An arginine on a strand of the target sits among acidic side chains from the binder, with a hydrophobic patch nearby. The target is a DUF493 domain-containing protein from Succinimonas, and the binder is a nanobody. All structures and binding effects here come from computation, untested by experiment.

Target sequence: MIAAAFGEVLNFPCSVKFRFIGENSGELHDNVRKFFTEDLRIVPAEIAPGRISKNGRYLTLNVTVEVSSEDMMNTVYREGARVPLVVHVL

Starting binder: QVQLQESGGGLVQAGGSLRLSCAASGSTSDILFTGWYRQAPGKEREFVAAIDDDGRIKYADSVKGRFTISRDNAKNTVYLQMNSLKPEDTAVYYCAVLVMGYDIYTYWGQGTQVTVSS

Predicted structure:
Amino acid sequence: MIAAAFGEVLNFPCSVKFRFIGENSGELHDNVRKFFTEDLRIVPAEIAPGRISKNGRYLTLNVTVEVSSEDMMNTVYREGARVPLVVHVL
Amino acid sequence: QVQLQESGGGLVQAGGSLRLSCAASGSTSDILFTGWYRQAPGKEREFVAAIDDDGRIKYADSVKGRFTISRDNAKNTVYLQMNSLKPEDTAVYYCAVLVMGYDIYTYWGQGTQVTVSS
């Protein structure tokens, strides 16, 4: 509830940065990339690591991608949180 | 751990203004974002506004243009400036933070009542 609705978008299409927070395993990056490339059929401009939790168990990935519609943005927040190892999408 | 102290609620006439504060203490550098939510009697809690640690801001459509969220990092405090208040803004307002320390947790404030009379 609290984390899934974050982001600021004015007019579509536009470049949006999403923050995927998930378990810090070797598979997190690929899981997030595949969500965009396979489910949404778009290639992100960048997937970059961000903050890491104090014990290294969690990692944020900053995904920069062109969003074509409000429906796509809502889909990222809703379905992105269900990607394996992902805990939140901001 | 993070503790939240909300303040600034009260009774105000329609068209008036209030400023809510959410002061955070403890492991505040671990906060990923702070959000304001509200719950009117008989309704589900709804999103109002949020600000993340990168400074990205989001508003619900119903408050855009009337409410402004801001942050004072020196005081570890997030504010919600509420202008042009309407009776439908009447609710208990909660702040919440998403924290990534060792694990990921959401902490909620106690809530503060905002009542807008016509």
């Amino acid at each position: 509830m609290i984390a899934a609705a974050f982001g600021e978008v004015l007019n579509f299409p536009c470049s949006v940065k999403f923050r995927f927070i998930g378990e810090n395993s070797g598979e997190l990056h690929d899981n997030v990339r595949k969500f965009f490339t396979e489910d949404l059929r778009i290639v992100p401009a960048e997937i970059a690591p961000g903050r890491i939790s104090k014990n290294g168990r969690y990692l944020t990935l900053n995904v920069t991608v062109e969003v074509s519609s409000e429906d796509m943005m809502n889909t990222v927040y809703r379905e992105g949180a269900r990607v394996p190892l992902v805990v939140h999408v901001l | 751990q993070v503790q939240l102290q909300e303040s600034g609620g009260g009774l105000v006439q329609a068209g008036g203004s209030l400023r809510l504060s959410c002061a955070a203490s403890g492991s505040t550098s671990d906060i990923l974002f702070t959000g304001w939510y509200r719950q009117a009697p008989g309704k589900e809690r709804e999103f109002v506004a949020a600000i993340d640690d990168d400074g990205r801001i989001k508003y619900a459509d119903s408050v855009k243009g009337r409410f402004t969220i801001s942050r004072d990092n020196a005081k570890n405090t997030v504010y919600l400036q509420m202008n042009s208040l309407k009776p439908e803004d009447t609710a208990v307002y909660y702040c919440a933070v998403l924290v990534m320390g060792y694990d990921i947790y959401t902490y909620w404030g106690q809530g503060t009542q905002v009542t807008v009379s016509s």

That arginine is R19. Numbering runs sequentially along each chain, without an antibody scheme, and mutations always belong to the binder.

## Variant 1: A96M

Q: Binder A96, in CDR3, rests against target I2. True or false: A96M strengthens binding.

A: False; predicted binding is essentially unchanged. Methionine finds no lasting partner, and other contacts with target I2 and F6 fade, apparently at little cost. A96 stays.

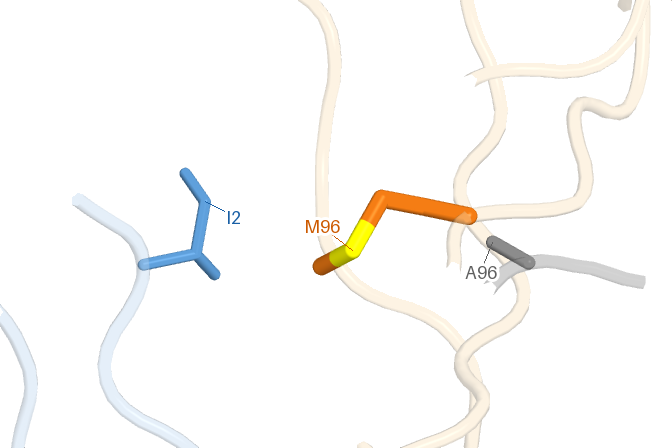
A96M near target I2, with the old side chain gray, the new one orange and target residues blue. Each close-up shows one of several predicted models, with close polar atoms joined by dashes; the text follows the consensus of the predictions, so the two can differ.

## Variant 2: I51F+K58H+Y102S+I104V

Q: In CDR2, I51 grazes target F6 and K58 lies against it. In CDR3, Y102 meets target K54 and N55, and I104 meets target I21 and Y58. Does I51F+K58H+Y102S+I104V strengthen binding?

A: No, predicted binding gets weaker. H58 gains a hydrogen bond to target E8, but binder D53 loses its salt bridge to target R51. No single mutation can be blamed, and none is kept.

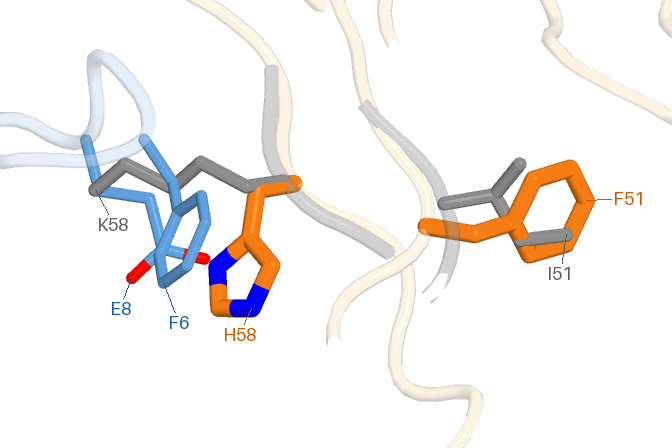
K58H and I51F near target F6 and E8, with the old binder laid onto the new pose.

## Variant 3: D54Q+A96Y+M100S+G101I

Q: D54, in CDR2, pairs with target K17 and R19, and A96 touches target I2. In CDR3, M100 spans target R51, I52, S53, Y58 and T60, while G101 bonds backbone to backbone with target K54. What is the effect of D54Q+A96Y+M100S+G101I?

A: Negative, and strongly so in the prediction. No reliable complex emerges. Lost charge, lost hydrophobic surface and a stiffer loop are all plausible causes.

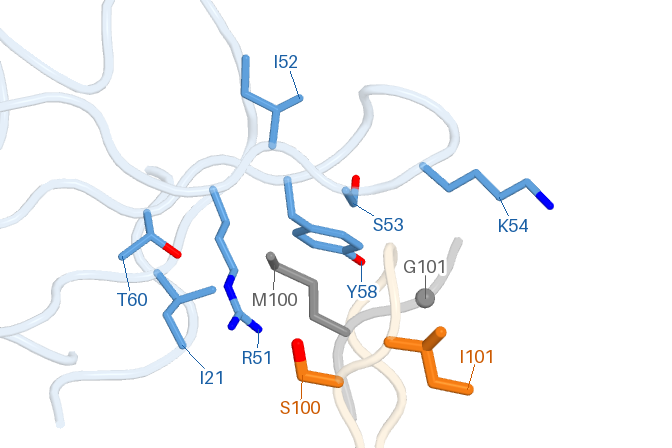
M100S and G101I near target R51, S53, K54 and Y58.

## Variant 4: I104V

Q: Binder I104 sits against target I21 and Y58. Could I104V give a tighter hold?

A: No, the modelled hold stays similar. Valine reaches the same partners, so the missing methyl group seems dispensable. I104 stays.

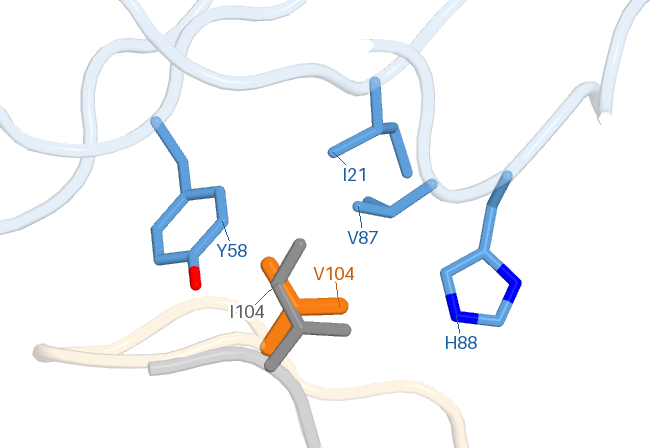
I104V beside target I21 and Y58.

## Variant 5: D54E

Q: Binder D54 forms salt bridges with target K17 and R19. Does the D54E variant lose affinity?

A: No, it gains predicted affinity. Glutamate keeps the bridges and also lies along R19, probably because its extra methylene adds reach and surface without changing charge. This becomes the best design so far.

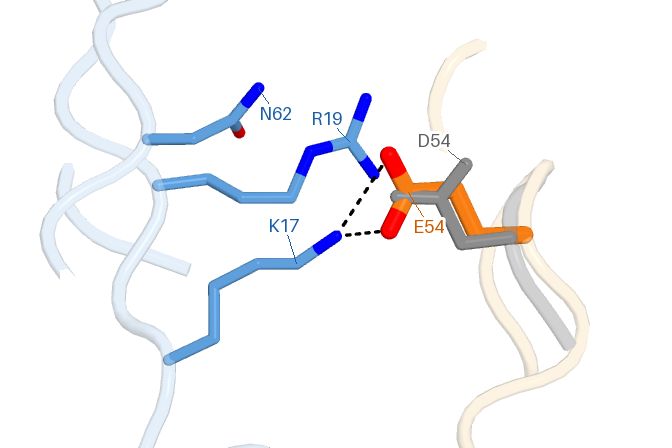
D54E with target K17 and R19.

## Variant 6: I51V

Q: Binder I51 only brushes target F6. True or false: I51V strengthens binding.

A: False; computed binding hardly moves. Valine makes the same glancing contact, suggesting a peripheral position. I51 stays.

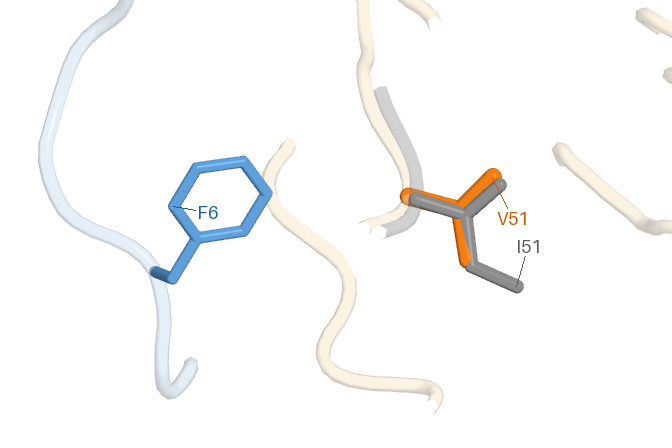
I51V near target F6.

## Variant 7: M100V

Q: Binder M100 stretches across target R51, I52, S53, Y58 and T60. Does M100V strengthen binding?

A: No, binding is predicted to weaken. Valine reaches only S53, and binder L98 slips off target L90. A short side chain, branched near the backbone, probably cannot cover this surface. M100 stays.

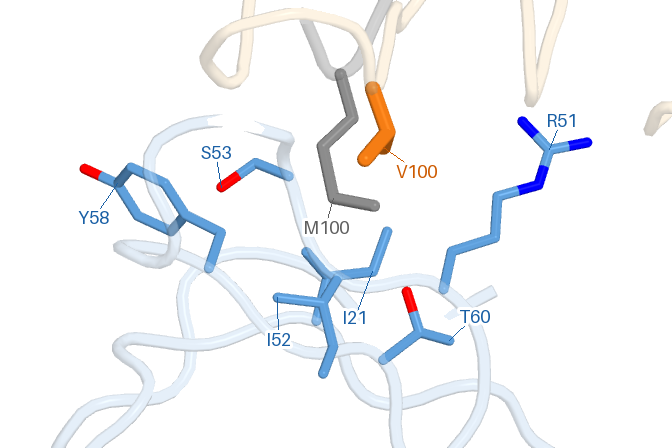
M100V near target R51, S53, Y58 and T60.

## Variant 8: F33L+K58F

Q: F33, in CDR1, now touches target I2, A4, F6 and L90, and binder K58 touches target A5 and F6. What is the effect of F33L+K58F?

A: Positive, by prediction. L33 meets target M1 and L90, F58 meets target I2 and F6, and binder R56 gains a hydrogen bond to the target's L90 backbone. An aromatic ring plausibly suits this greasy N-terminal segment better than lysine, though the mutations share the credit. Both enter the best design so far.

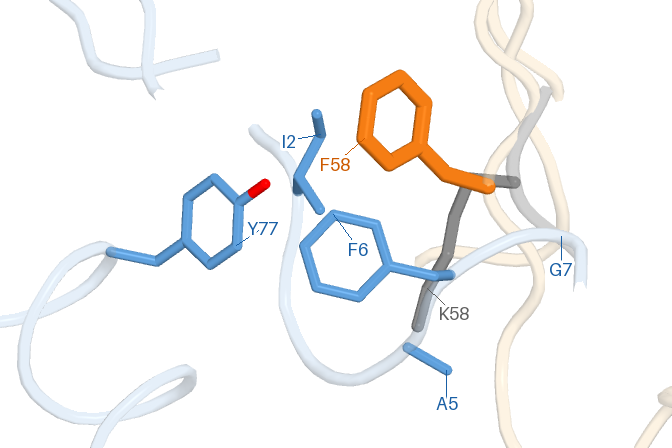
K58F near target I2, A5 and F6.

## Variant 9: R56I

Q: R56, in CDR2, hydrogen-bonds to the backbone of target K17 and L90 and lies against target R19 despite their like charges. Could R56I tighten the hold?

A: No, the predicted hold is far looser. Isoleucine makes no stable contact. The arginine's hydrogen bonds and reach apparently outweigh any repulsion, so R56 stays.

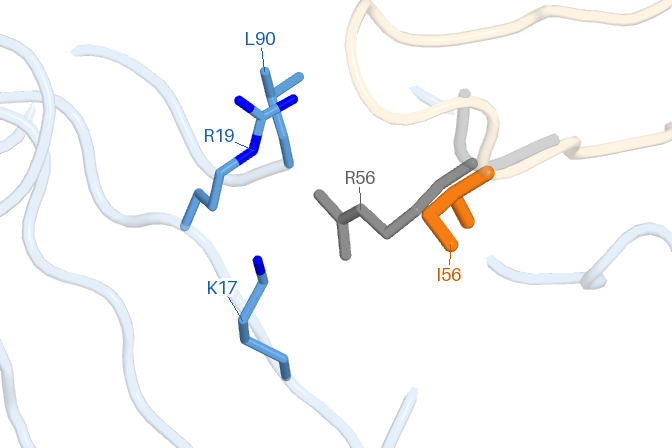
R56I near target K17, R19 and L90.

## Variant 10: L33I+M100F+Y102S+I104M

Q: Binder L33 touches target M1 and L90, M100 target R51 through S53, Y102 target K54 and N55, and I104 target Y58. Does the L33I+M100F+Y102S+I104M variant lose affinity?

A: Yes, much predicted affinity is lost. F100 and M104 actually touch more of the target, while I33 leaves M1 and S102 keeps only backbone bonds. Broader contact evidently need not mean a better fit. None is kept.

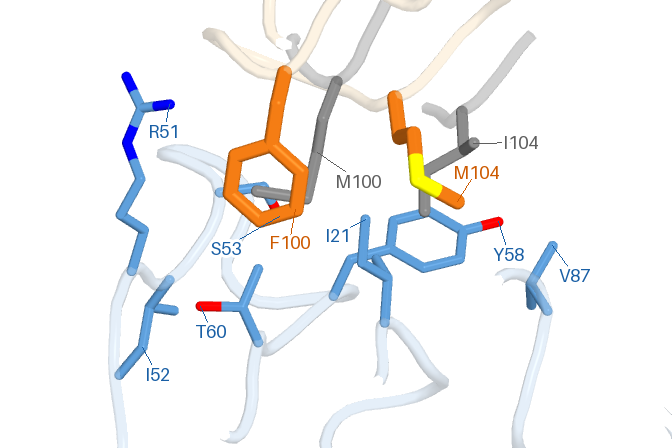
M100F and I104M near target I21, R51, Y58 and V87.

## Variant 11: S29N+L32K+L98A+I104F

Q: In CDR1, the S29 backbone bonds to target R51, and L32 touches target I21 and R51. In CDR3, L98 covers target H88 and L90, and I104 meets target Y58. True or false: S29N+L32K+L98A+I104F strengthens binding.

A: False; modelled binding gets much weaker. N29 disengages, K32 puts positive charge beside target R51, and A98 scarcely reaches H88. Repulsion and lost packing may outweigh the wider reach of F104.

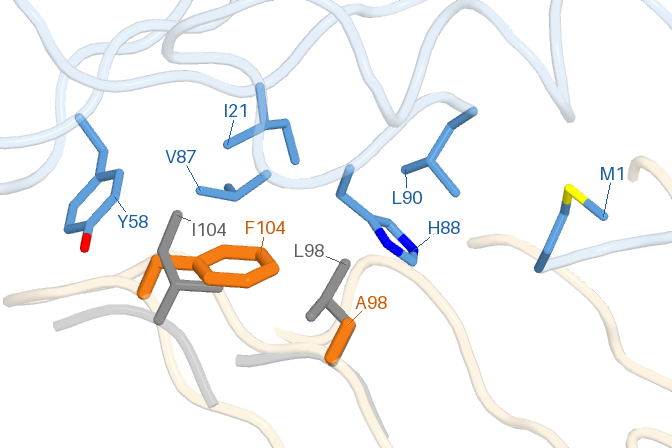
I104F and L98A near target Y58, H88 and L90.

## Variant 12: R56I+M100L

Q: Binder R56 bonds to the backbone of target K17 and L90, and M100 lies along target R51 through S53. Does R56I+M100L strengthen binding?

A: No, computed binding gets weaker. L100 still meets R51 and S53, but I56 merely skims target F6. Given variant 9, losing the arginine is the likely cause, and neither mutation is adopted here.

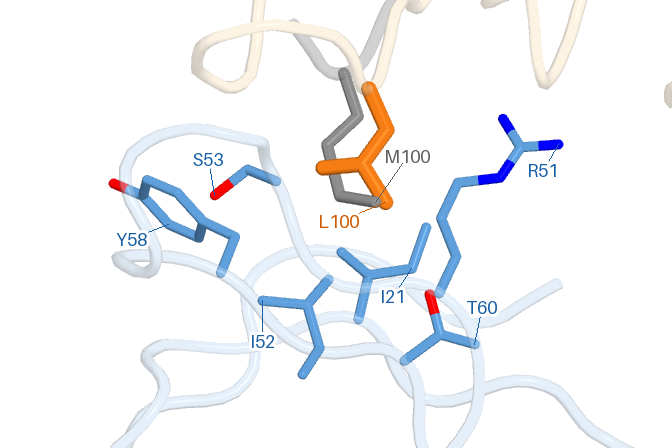
M100L near target R51 and S53.

## Variant 13: Y102V+I104R

Q: Binder Y102 leans on target K54 and N55, and I104 on target Y58. What does Y102V+I104R do to binding?

A: Negative, with a large predicted loss. The binder shifts, V102 only grazes target V87, and R104 finds no steady partner. Arginine probably suits this hydrophobic spot poorly, though the valine may also contribute.

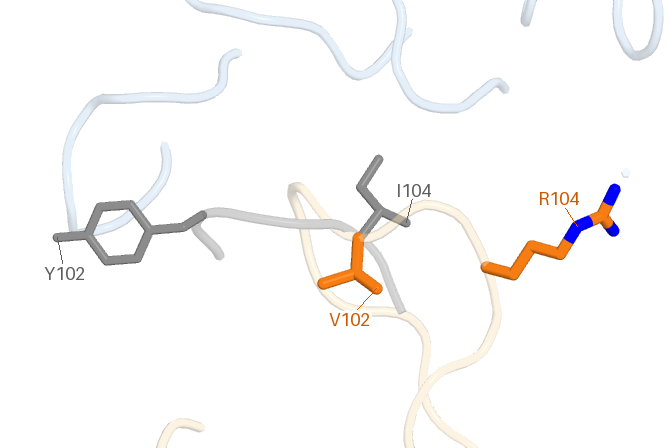
Y102V and I104R, with the old binder laid onto the new pose and no target residue close enough to draw.

## Variant 14: E54D+F58K+Y102G+I104L

Q: Binder E54 pairs with target K17 and R19, F58 touches target I2 and F6, Y102 target K54 and N55, and I104 target Y58. Could E54D+F58K+Y102G+I104L tighten the hold?

A: No, a far looser hold is predicted. D54 no longer lies along R19, K58 moves to target A3 and A4, and G102 offers only backbone bonds. Reversing mutations from earlier gains probably accounts for part of the loss.

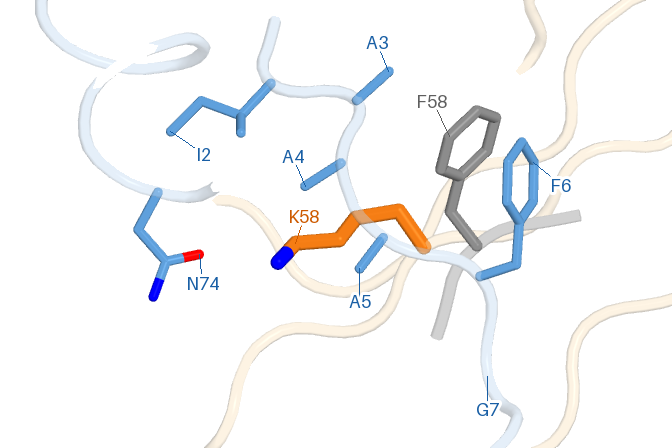
F58K near target I2, A3, A4 and F6.

## Variant 15: I104L

Q: Binder I104 contacts target Y58. Does the I104L variant lose affinity?

A: No, predicted affinity is preserved. Leucine touches target I21 and Y58. Binder S29 and D30 lose their bonds to target R51 and K54, suggesting that these are expendable or compensated. The best design so far is unchanged.

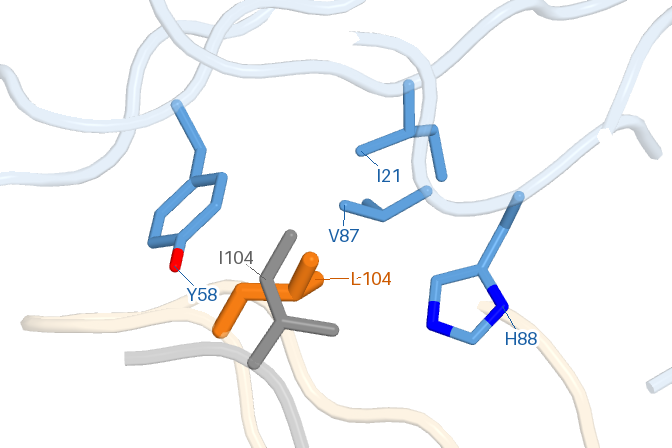
I104L beside target I21 and Y58.

## Variant 16: D53E+F58I

Q: D53, in CDR2, bridges target R19 and R51, and binder F58 touches target I2 and F6. True or false: D53E+F58I strengthens binding.

A: False; predicted binding drops sharply. E53 keeps its bridges and I58 still meets the N-terminal segment, but binder E54 loses R19. The longer acid may displace its neighbor, although losing the ring could matter too.

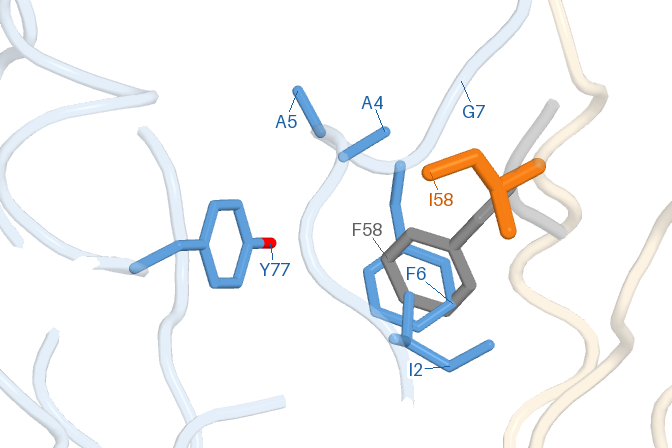
F58I near target I2, A4, A5 and F6.

## Variant 17: D52W+R56Q+D103F+I104V

Q: D52, in CDR2, pairs with target R19, and R56 bonds to the target backbone. In CDR3, D103 hydrogen-bonds to target Y58, which I104 also touches. Does D52W+R56Q+D103F+I104V strengthen binding?

A: No, it is predicted to be much weaker, with no dependable placement on the target. Losing R56 and swapping acids for bulky rings are plausible causes, but cannot be separated.

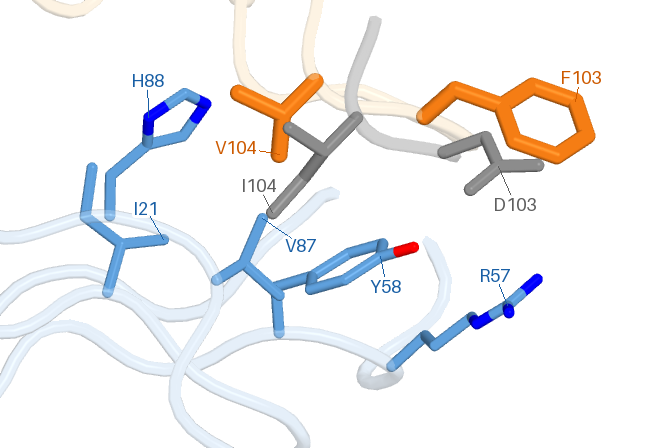
I104V and D103F near target I21, R57 and Y58.

## Variant 18: L32I+D52T+M100L+I104L

Q: Binder L32 touches target I21 and R51, D52 pairs with target R19, M100 meets target R51 through S53, and I104 meets target Y58. What is the effect of L32I+D52T+M100L+I104L?

A: Positive, as modelled. I32 and T52 both settle against target L90, L100 meets target R51 and S53, and L104 reaches target I21, Y58 and H88. Binder D30 takes over the bridge to target R51 from D53. Better packing around L90 may repay the lost D52 bridge, but no mutation earns sole credit. This becomes the best design so far.

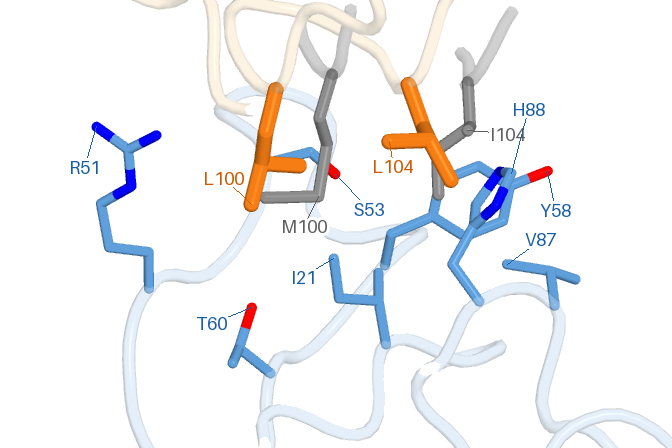
M100L and I104L near target I21, R51, S53, Y58 and H88.

## Variant 19: E54Y+I57N+L98S+D103L

Q: Binder E54 pairs with target K17 and R19, and the I57 backbone, in CDR2, bonds to target G7 and E8. L98 touches target H88, and D103 engages target N55 and R57. Could E54Y+I57N+L98S+D103L tighten the hold?

A: No, the computed hold is far looser, and no trustworthy arrangement is found. Removing acids that face basic residues probably contributes. None is kept.

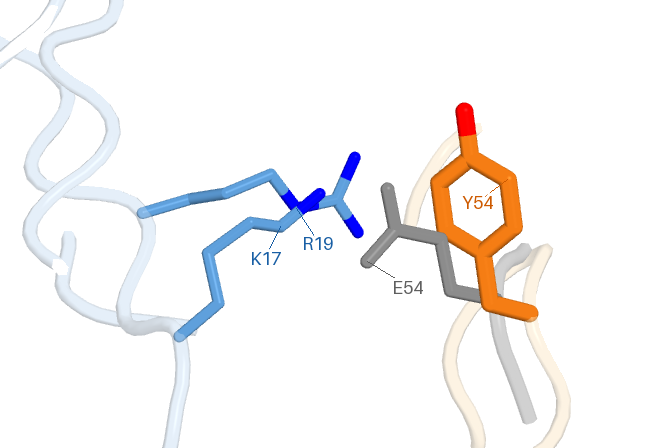
E54Y near target K17 and R19, with the variant laid onto the earlier design's pose.

## What the target wants

The best design overall is variant 18, carrying L32I+F33L+D52T+D54E+K58F+M100L+I104L. It is predicted to bind far better than the start, with a confidently modelled interface.

Final binder: QVQLQESGGGLVQAGGSLRLSCAASGSTSDIILTGWYRQAPGKEREFVAAITDEGRIFYADSVKGRFTISRDNAKNTVYLQMNSLKPEDTAVYYCAVLVLGYDLYTYWGQGTQVTVSS

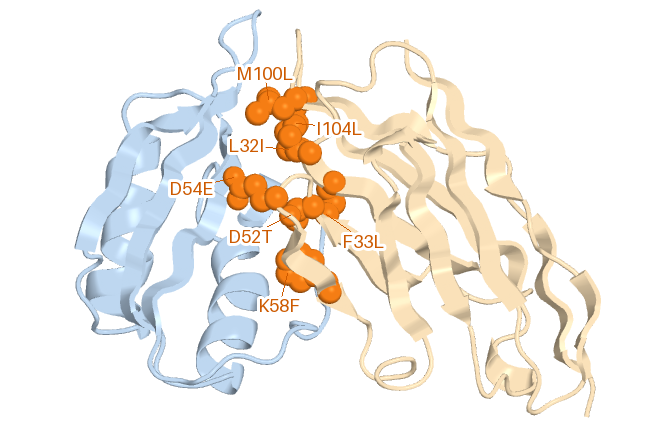
The final complex, with the target pale blue, the binder pale orange and side chains that differ from the start as orange spheres.

The predictions favor acids facing the target's basic residues: binder E54 at K17 and R19, D53 at R19, D30 at R51 and D103 at R57. They also favor arginine at binder position 56, bonding to the backbone of target K17 and L90.

Elsewhere they favor well-fitted nonpolar surface. Binder I32, L33 and T52 gather around target L90, F58 meets target I2 and Y77, and L98 meets target H88. Position 100 seems to need more reach than valine offers, while 104 accepts valine, isoleucine or leucine against target I21 and Y58. Backbone bonds from binder I57 and Y59 to the target's N-terminal segment, and from G101 and Y102 to target K54 and N55, complete the interface.

The predictions argue against isoleucine at binder position 56 and valine at 100. Less certainly, since these changes came in groups, they discourage positive charge at 32 or 104, lengthening D53, and removing Y102 or the acids at 54 and 103.